The target is large ribosomal subunit protein uL24 from Lacticaseibacillus casei.

Target sequence: MKFKTGDKVRVMRGKDAGKEGQITKVLKDADKVVVEGINMIKKHQKPNNANPQGGIIDKEAPIHVSNVMLLDPDTNKPTRIGSEVKDGNKVRIAKKSGTAIDK

Starting minibinder sequence: GKLFMIAYDIESKESEGYTPDKEPLPEEVRKEYEKVVRKYEDEFVENGEKFKLYEYKGKTLEFVYVEFDGEPPYLFVEVYD

Backbone model:
């Protein structure tokens, strides 16, 4: 999984195409991520004593990683993710700019 | 391709269904697949599965178990032909 929690991504296809958000969960086994504000579903909360009117709440459903690209932290543009060894450690880099994603 | 998604609340045992265009799923279809999702719920709640594929009526059902901070867990089920 190339993505990590906190990464800023842009949705590249589907109903949410063009929207951006931060990854809040990484679901490695499913190759999916949960992104703040993306792939929203509505949950109908039934009336109860604390909330007699009930209501609708929003929740982010997972989205497959093929639908997102990481945003370069310097340019804020979609980038592919590469890696380099710096001081004996692998770090993720934005391929176009060479900017380190992991700081 | 993807036919629709079921979002199943583990606590309330209620579901919502969505087409890929985020339109509500017909109630009859939602209820049918809700029963299927309930059949496999314990694999995730009790047995610790986070991701699994099942077959139903020639379709592939992709189950993903997601925990949210301070909220009940969900099963998100995508249905593919």
């Amino acid at each position: 999984m190339k993505f990590k929690t906190g990464d800023k991504v842009r949705v590249m296809r589907g109903k949410d195409a063009g929207k951006e958000g931060q990854i809040t969960k990484v679901l490695k086994d499913a190759d999916k991520v949960v992104v703040e504000g993306i792939n929203m579903i509505k949950k109908h909360q039934k009336p109860n004593n604390a909330n007699p009117q009930g209501g609708i709440i929003d929740k982010e459903a997972p989205i497959h990683v093929s639908n997102v690209m990481l945003l370069d932290p310097d340019t804020n543009k979609p980038t592919r993710i590469g890696s380099e060894v710096k001081d004996g450690n692998k770090v993720r880099i934005a391929k176009k700019s060479g900017t380190a994603i992991d700081k | 391709g993807k036919l629709f998604m079921i979002a199943y609340d583990i606590e309330s045992k209620e579901s919502e269904g969505y087409t890929p265009d985020k339109e509500p799923l017909p109630e009859e279809v939602r209820k049918e697949y809700e029963k299927v999702v309930r059949k496999y719920e314990d694999e995730f709640v009790e047995n610790g599965e986070k991701f699994k594929l099942y077959e139903y009526k020639g379709k592939t059902l992709e189950f993903v178990y997601v925990e949210f901070d301070g909220e009940p867990p969900y099963l998100f089920v995508e249905v593919y032909d």

All structures and binding effects described here were computed, and none was measured.

The first trial changed the binder's Met5 to Leu and Asp21 to Lys, and the design ranked worse than the start, which stayed as the baseline. Met5 had rested against target Ala61, whereas the shorter, branched leucine only grazed target Ile41 and Ala61. The backbone of loop residue Asp21 had hydrogen-bonded to target Lys15, but Lys21 found no lasting partner. Either loss could have been responsible.

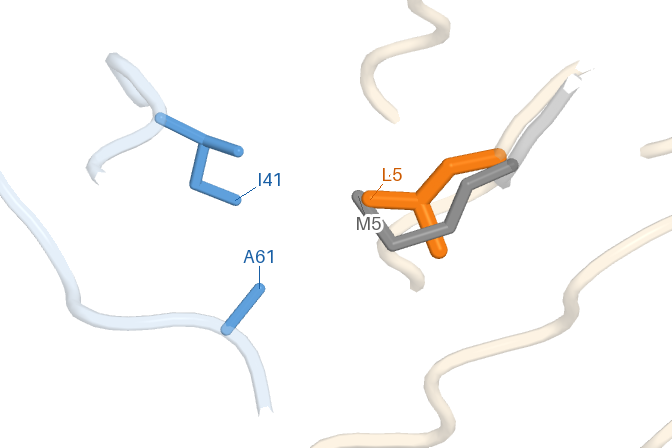
Binder Met5 to Leu near target Ile41 and Ala61, with the old side chain in gray, the new one in orange and target residues in blue. Each close-up shows one of several predicted models, with close polar atoms joined by dashes; the text counts only contacts that most of the models share.

Next came binder Glu71 to Arg, and the predicted effect was strongly negative. This loop glutamate had formed a salt bridge with target Lys59, and with arginine the binder could not be placed reliably. Reversing the charge probably turned an attraction to the lysine into a repulsion.

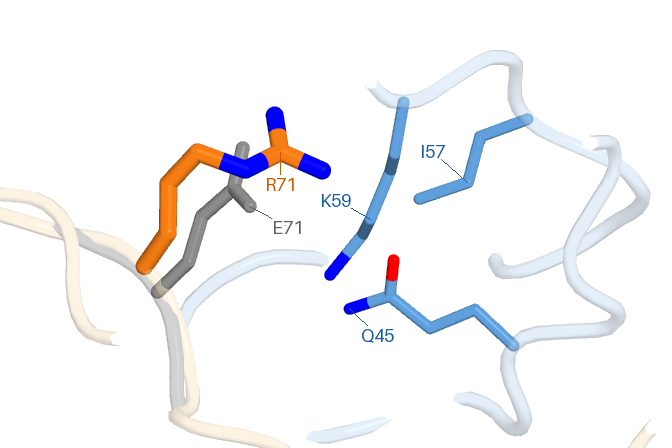
Binder Glu71 to Arg, with target Gln45, Ile57 and Lys59.

Changing binder Lys22 to Tyr was expected to reduce affinity. The lysine had reached from its loop to hydrogen-bond with target Asn39, while the tyrosine lay against target Lys15 instead. Elsewhere, binder Asp9 gained packing against target Lys43. The added packing apparently did not make up for a polar contact that suited the long, flexible lysine.

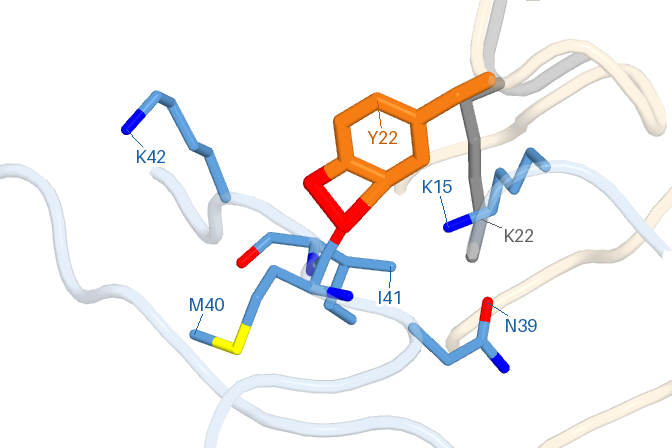
Binder Lys22 to Tyr, with target Lys15, Asn39 and Met40.

A trial combining binder Glu14 to Tyr with Phe68 to Trp ranked about level with the baseline, and the pair was not kept. Position 14 exchanged a salt bridge with target Lys46 for packing against target His44. In the loop, Phe68 had touched target Lys25 and Lys59, but the tryptophan met only Lys59. The replacements may each have been neutral, or their effects may have cancelled.

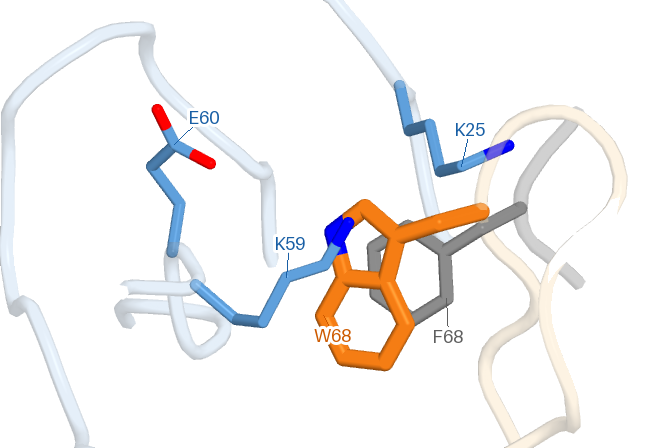
Binder Phe68 to Trp, with target Lys25, Lys59 and Glu60.

With binder Glu78 changed to Tyr, the design was expected to be a stronger binder. The glutamate, on the fifth strand, had formed a salt bridge with target Lys32. Tyrosine packed against that lysine and target Pro62, and also hydrogen-bonded to the Pro62 backbone. A flat ring with a polar tip suits such a site, since both proline and the stem of lysine offer nonpolar surface. This seems to have outweighed losing the salt bridge, binder Asp21's bond to target Lys15 and binder Val66's contact with target Leu27. Tyr78 entered the baseline.

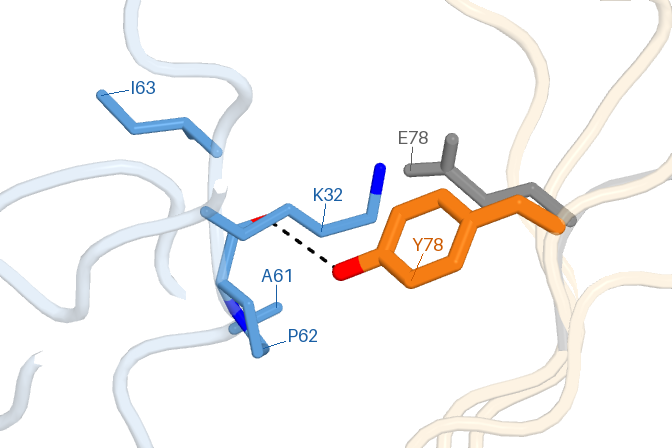
Binder Glu78 to Tyr, with target Lys32, Ala61 and Pro62.

On that new baseline, binder Glu62 to Ile left the ranking essentially unchanged and was not adopted. The glutamate's salt bridge with target Lys32 disappeared and the isoleucine made no consistent contact, although binder Val66 regained target Leu27. Either this bridge contributed little or the recovered packing compensated for it.

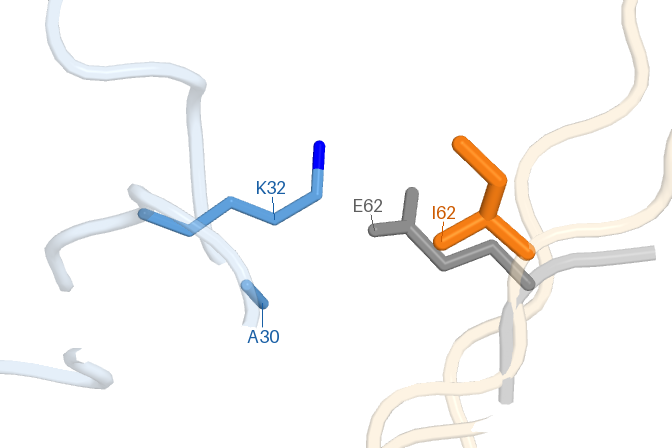
Binder Glu62 to Ile, with target Ala30 and Lys32.

The replacement of binder Val66 with Ile ranked worse. Valine, on the fourth strand, had touched target Lys25, and isoleucine extended that contact to target Leu27 and Pro62. Binder Glu23 also gained a salt bridge with target Lys15, while binder Val64 lost its packing against target Lys32. The extra methyl group may have disturbed the neighboring fit, but the contacts, mostly gains, did not clearly explain the result.

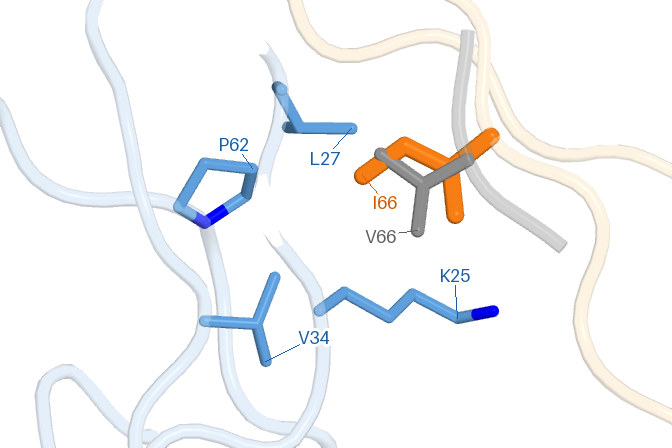
Binder Val66 to Ile, with target Lys25, Leu27, Val34 and Pro62.

Binder Met5 to Tyr was expected to give a weaker binder. Tyrosine kept methionine's contact with target Ala61, added target Ile41 and hydrogen-bonded to target Asn39, and binder Val66 recovered target Leu27. However, binder Lys22, Val64 and Tyr78 lost their packing against target Lys15, Lys32 and Pro62, respectively. The rigid ring may have gained locally at the expense of the wider interface. Together with the earlier leucine trial, this hinted that a slender, flexible side chain fits here.

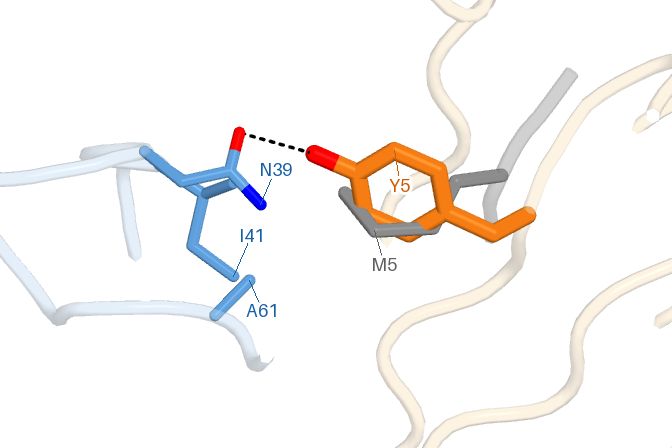
Binder Met5 to Tyr, with target Asn39, Ile41 and Ala61.

Binder Asp9 to Glu and Val64 to Trp were tried together, and the design ranked far worse. Asp9 had formed a salt bridge with target Lys43, and Val64 had sat against target Ala30 and Lys32. The variant yielded no dependable model of the complex. Tryptophan may have been too bulky for the valine's place, but the longer acid at position 9 could also have contributed.

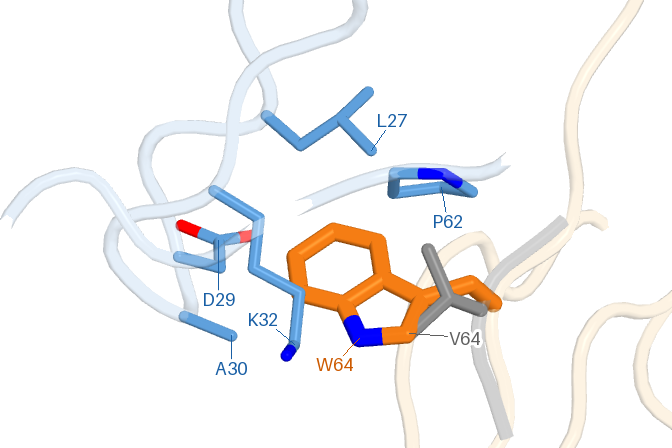
Binder Val64 to Trp, with target Leu27, Asp29, Ala30 and Lys32.

For binder Val64 to Pro alone, the predicted effect was strongly negative. Where valine had packed against target Ala30 and Lys32, the binder's placement now became uncertain. Proline lacks a backbone amide hydrogen and restricts backbone geometry, so it probably distorted the fourth strand, which carried several interface residues.

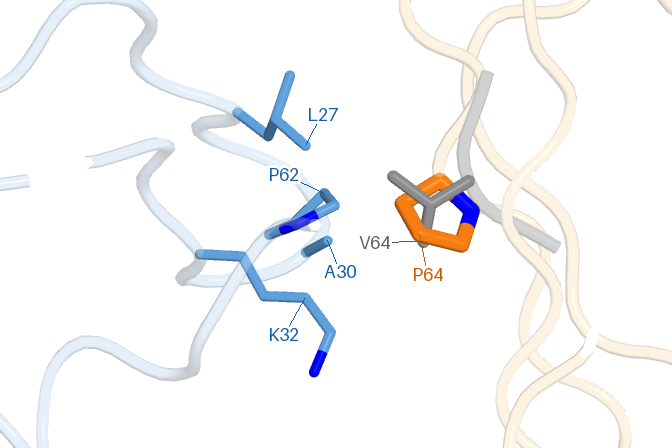
Binder Val64 to Pro, with target Leu27, Ala30, Lys32 and Pro62.

Changing binder Phe76 to Tyr was expected to reduce affinity. Both rings lay against target Ala61 and Pro62. Binder Met5 and Val66 picked up target Ile41 and Leu27, respectively, while binder Lys22 lost its packing against target Lys15. These shifts offered no clear explanation. One possibility is that the hydroxyl, which made no hydrogen bond to the target, was costly to bury against a nonpolar patch.

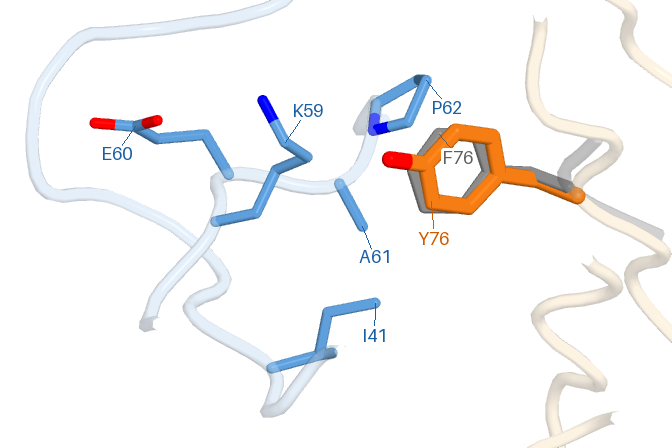
Binder Phe76 to Tyr, with target Ile41, Ala61 and Pro62.

Binder Ala7 to Ser made no appreciable difference to the ranking, and alanine stayed. Either small side chain only brushed target Ile41. Hydrogen bonds appeared between the backbone of binder Asp21 and target Lys15, and between binder Tyr80 and target Lys32, but they apparently brought little net benefit.

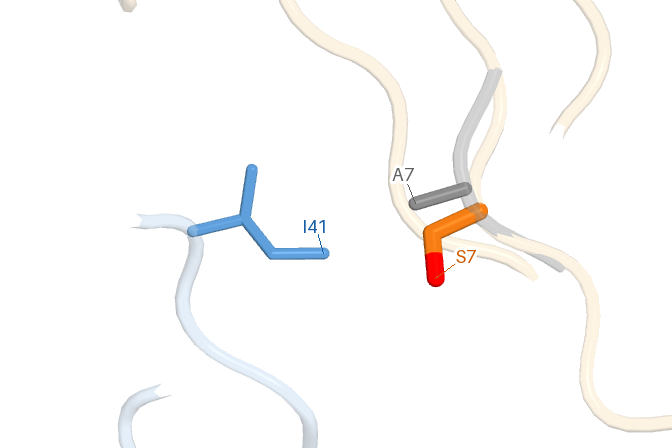
Binder Ala7 to Ser, with target Ile41.

The replacement of binder Tyr74 with Asp was expected to enhance affinity. Tyrosine had simply packed against target Lys43, whereas aspartate touched both target Lys43 and Lys59 and formed salt bridges with them. Binder Ser12 and Glu14 gained hydrogen bonds to target His44, the serine's to its backbone, and binder Asp9 gained packing against target Lys43. Binder Val64 lost contact with target Lys32. A negative charge probably suited the neighboring lysines better than an uncharged ring had, and Asp74 joined Tyr78 in the baseline.

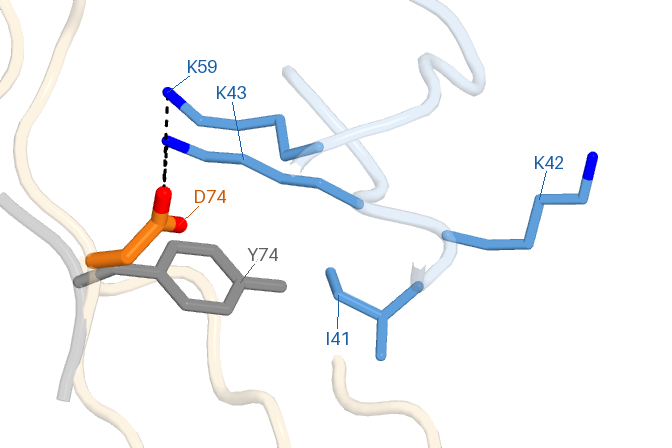
Binder Tyr74 to Asp, with target Ile41, Lys42, Lys43 and Lys59.

When binder Tyr78 was then changed to Gln, the design ranked far worse. The packing against target Lys32 and Pro62 and the hydrogen bond to the Pro62 backbone gave way to a glancing contact with Lys32. Binder Ala7 also parted from target Ile41, and binder Glu14 from target His44. Glutamine can donate hydrogen bonds, but it has neither tyrosine's broad ring nor the original glutamate's charge, which may explain its poor showing.

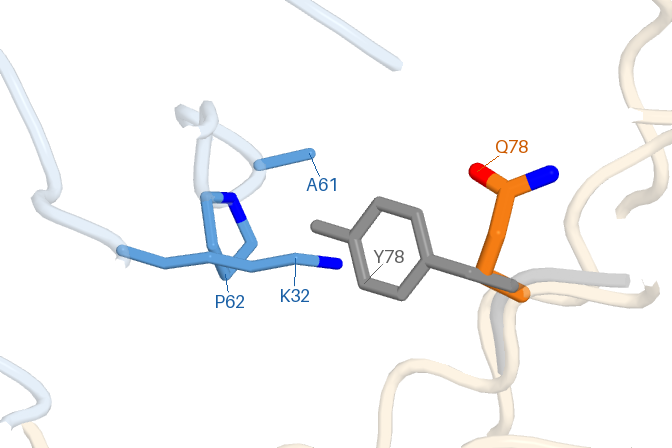
Binder Tyr78 to Gln, with target Lys32, Ala61 and Pro62.

Binder Asp9 to Tyr was expected to make a much weaker binder. Aspartate had nestled against target Lys43 and His44 and formed a salt bridge with the lysine, while tyrosine held no stable contact. The binder shifted on the target: its Met5 lost target Ala61, its Ser12 lost target Lys46, and its Glu14 lost the hydrogen bond to target His44, though its Tyr80 gained one to target Lys32. The small acid probably helped to hold the whole interface in register.

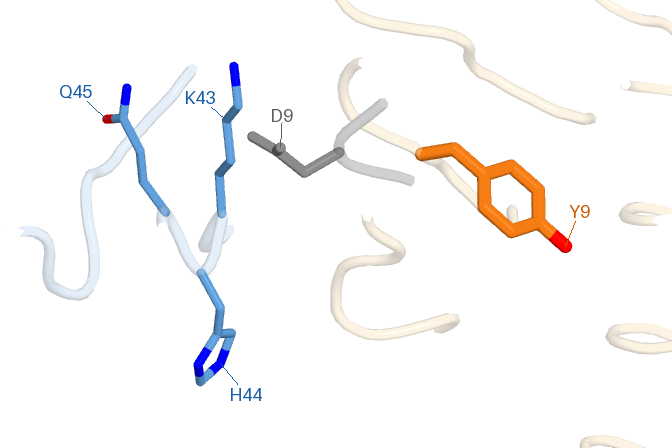
Binder Asp9 to Tyr, with target Lys43, His44 and Gln45.

Binder Phe51 to Lys was paired with Phe68 to Trp, and the predicted effect was positive, so both were kept. Lys51 packed against target Asp29 and Ala30 as phenylalanine had, and its charge may have suited the aspartate, although no salt bridge appeared. Phe68 had touched only target Lys59 in this baseline, and the larger tryptophan also reached target Lys25 and Val34. Binder Asp74 lost its packing and salt bridge with target Lys59, and binder Glu14 its hydrogen bond to target His44. Neither replacement was tried alone, and Trp68 had earlier belonged to a neutral pair, so the credit could not be assigned.

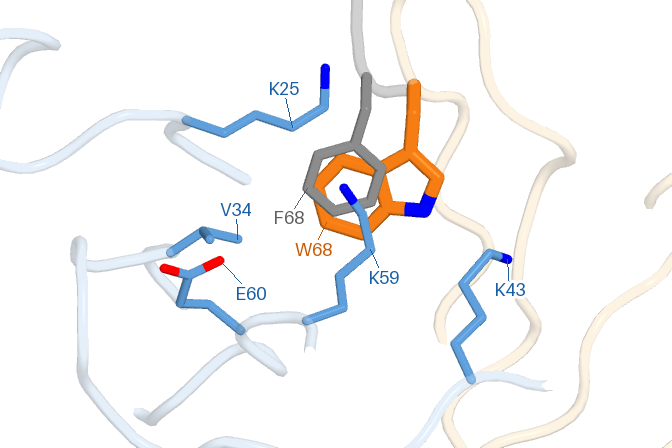
Binder Phe68 to Trp, with target Lys25, Val34 and Lys59.

That design was the best overall and ranked far better than the start. It carried Phe51 to Lys, Phe68 to Trp, Tyr74 to Asp and Glu78 to Tyr, and its interface was predicted with confidence.

Final sequence: GKLFMIAYDIESKESEGYTPDKEPLPEEVRKEYEKVVRKYEDEFVENGEKKKLYEYKGKTLEFVYVEWDGEPPDLFVYVYD

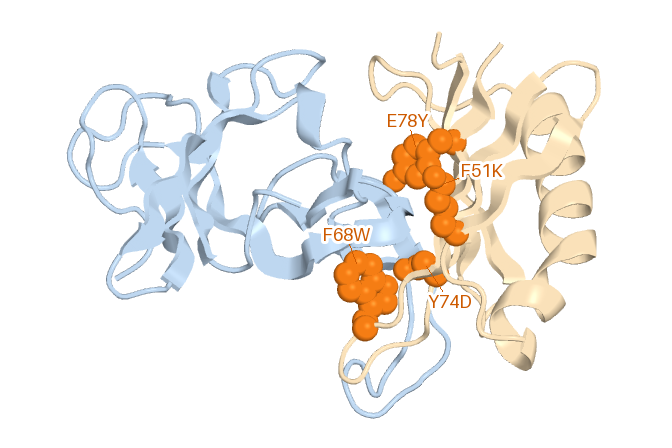
The whole final complex, with the target in pale blue, the binder in pale orange and side chains that differ from the start as orange spheres.

The predictions favored a binder that met target Lys43 and Lys59 with acids: Asp9 and Asp74 for the former, and Glu71 for the latter. Charge pairing seemed less important at target Lys32, where binder Glu62 was replaceable and tyrosine was preferred at position 78, combining packing with a hydrogen bond to the backbone of target Pro62.

Over target Ala61 and Pro62, the favored binder residues were a flexible Met5 and a nonpolar Phe76. Compact valines suited binder positions 64 and 66, facing target Lys25, Leu27, Ala30 and Lys32, and binder Lys22 supplied a polar link to target Asn39. Binder Lys51 and Trp68 were supported only as a pair. Binder Glu16 and Tyr18 contacted the target stretch from Ile41 to His44 but were never varied.

The predictions weighed most heavily against a positive charge at binder position 71, an aromatic ring at 9, proline at 64, glutamine at 78, and Trp64 combined with Glu9. They also discouraged larger side chains at binder positions 5, 66 and 76, even where the replacement touched more of the target.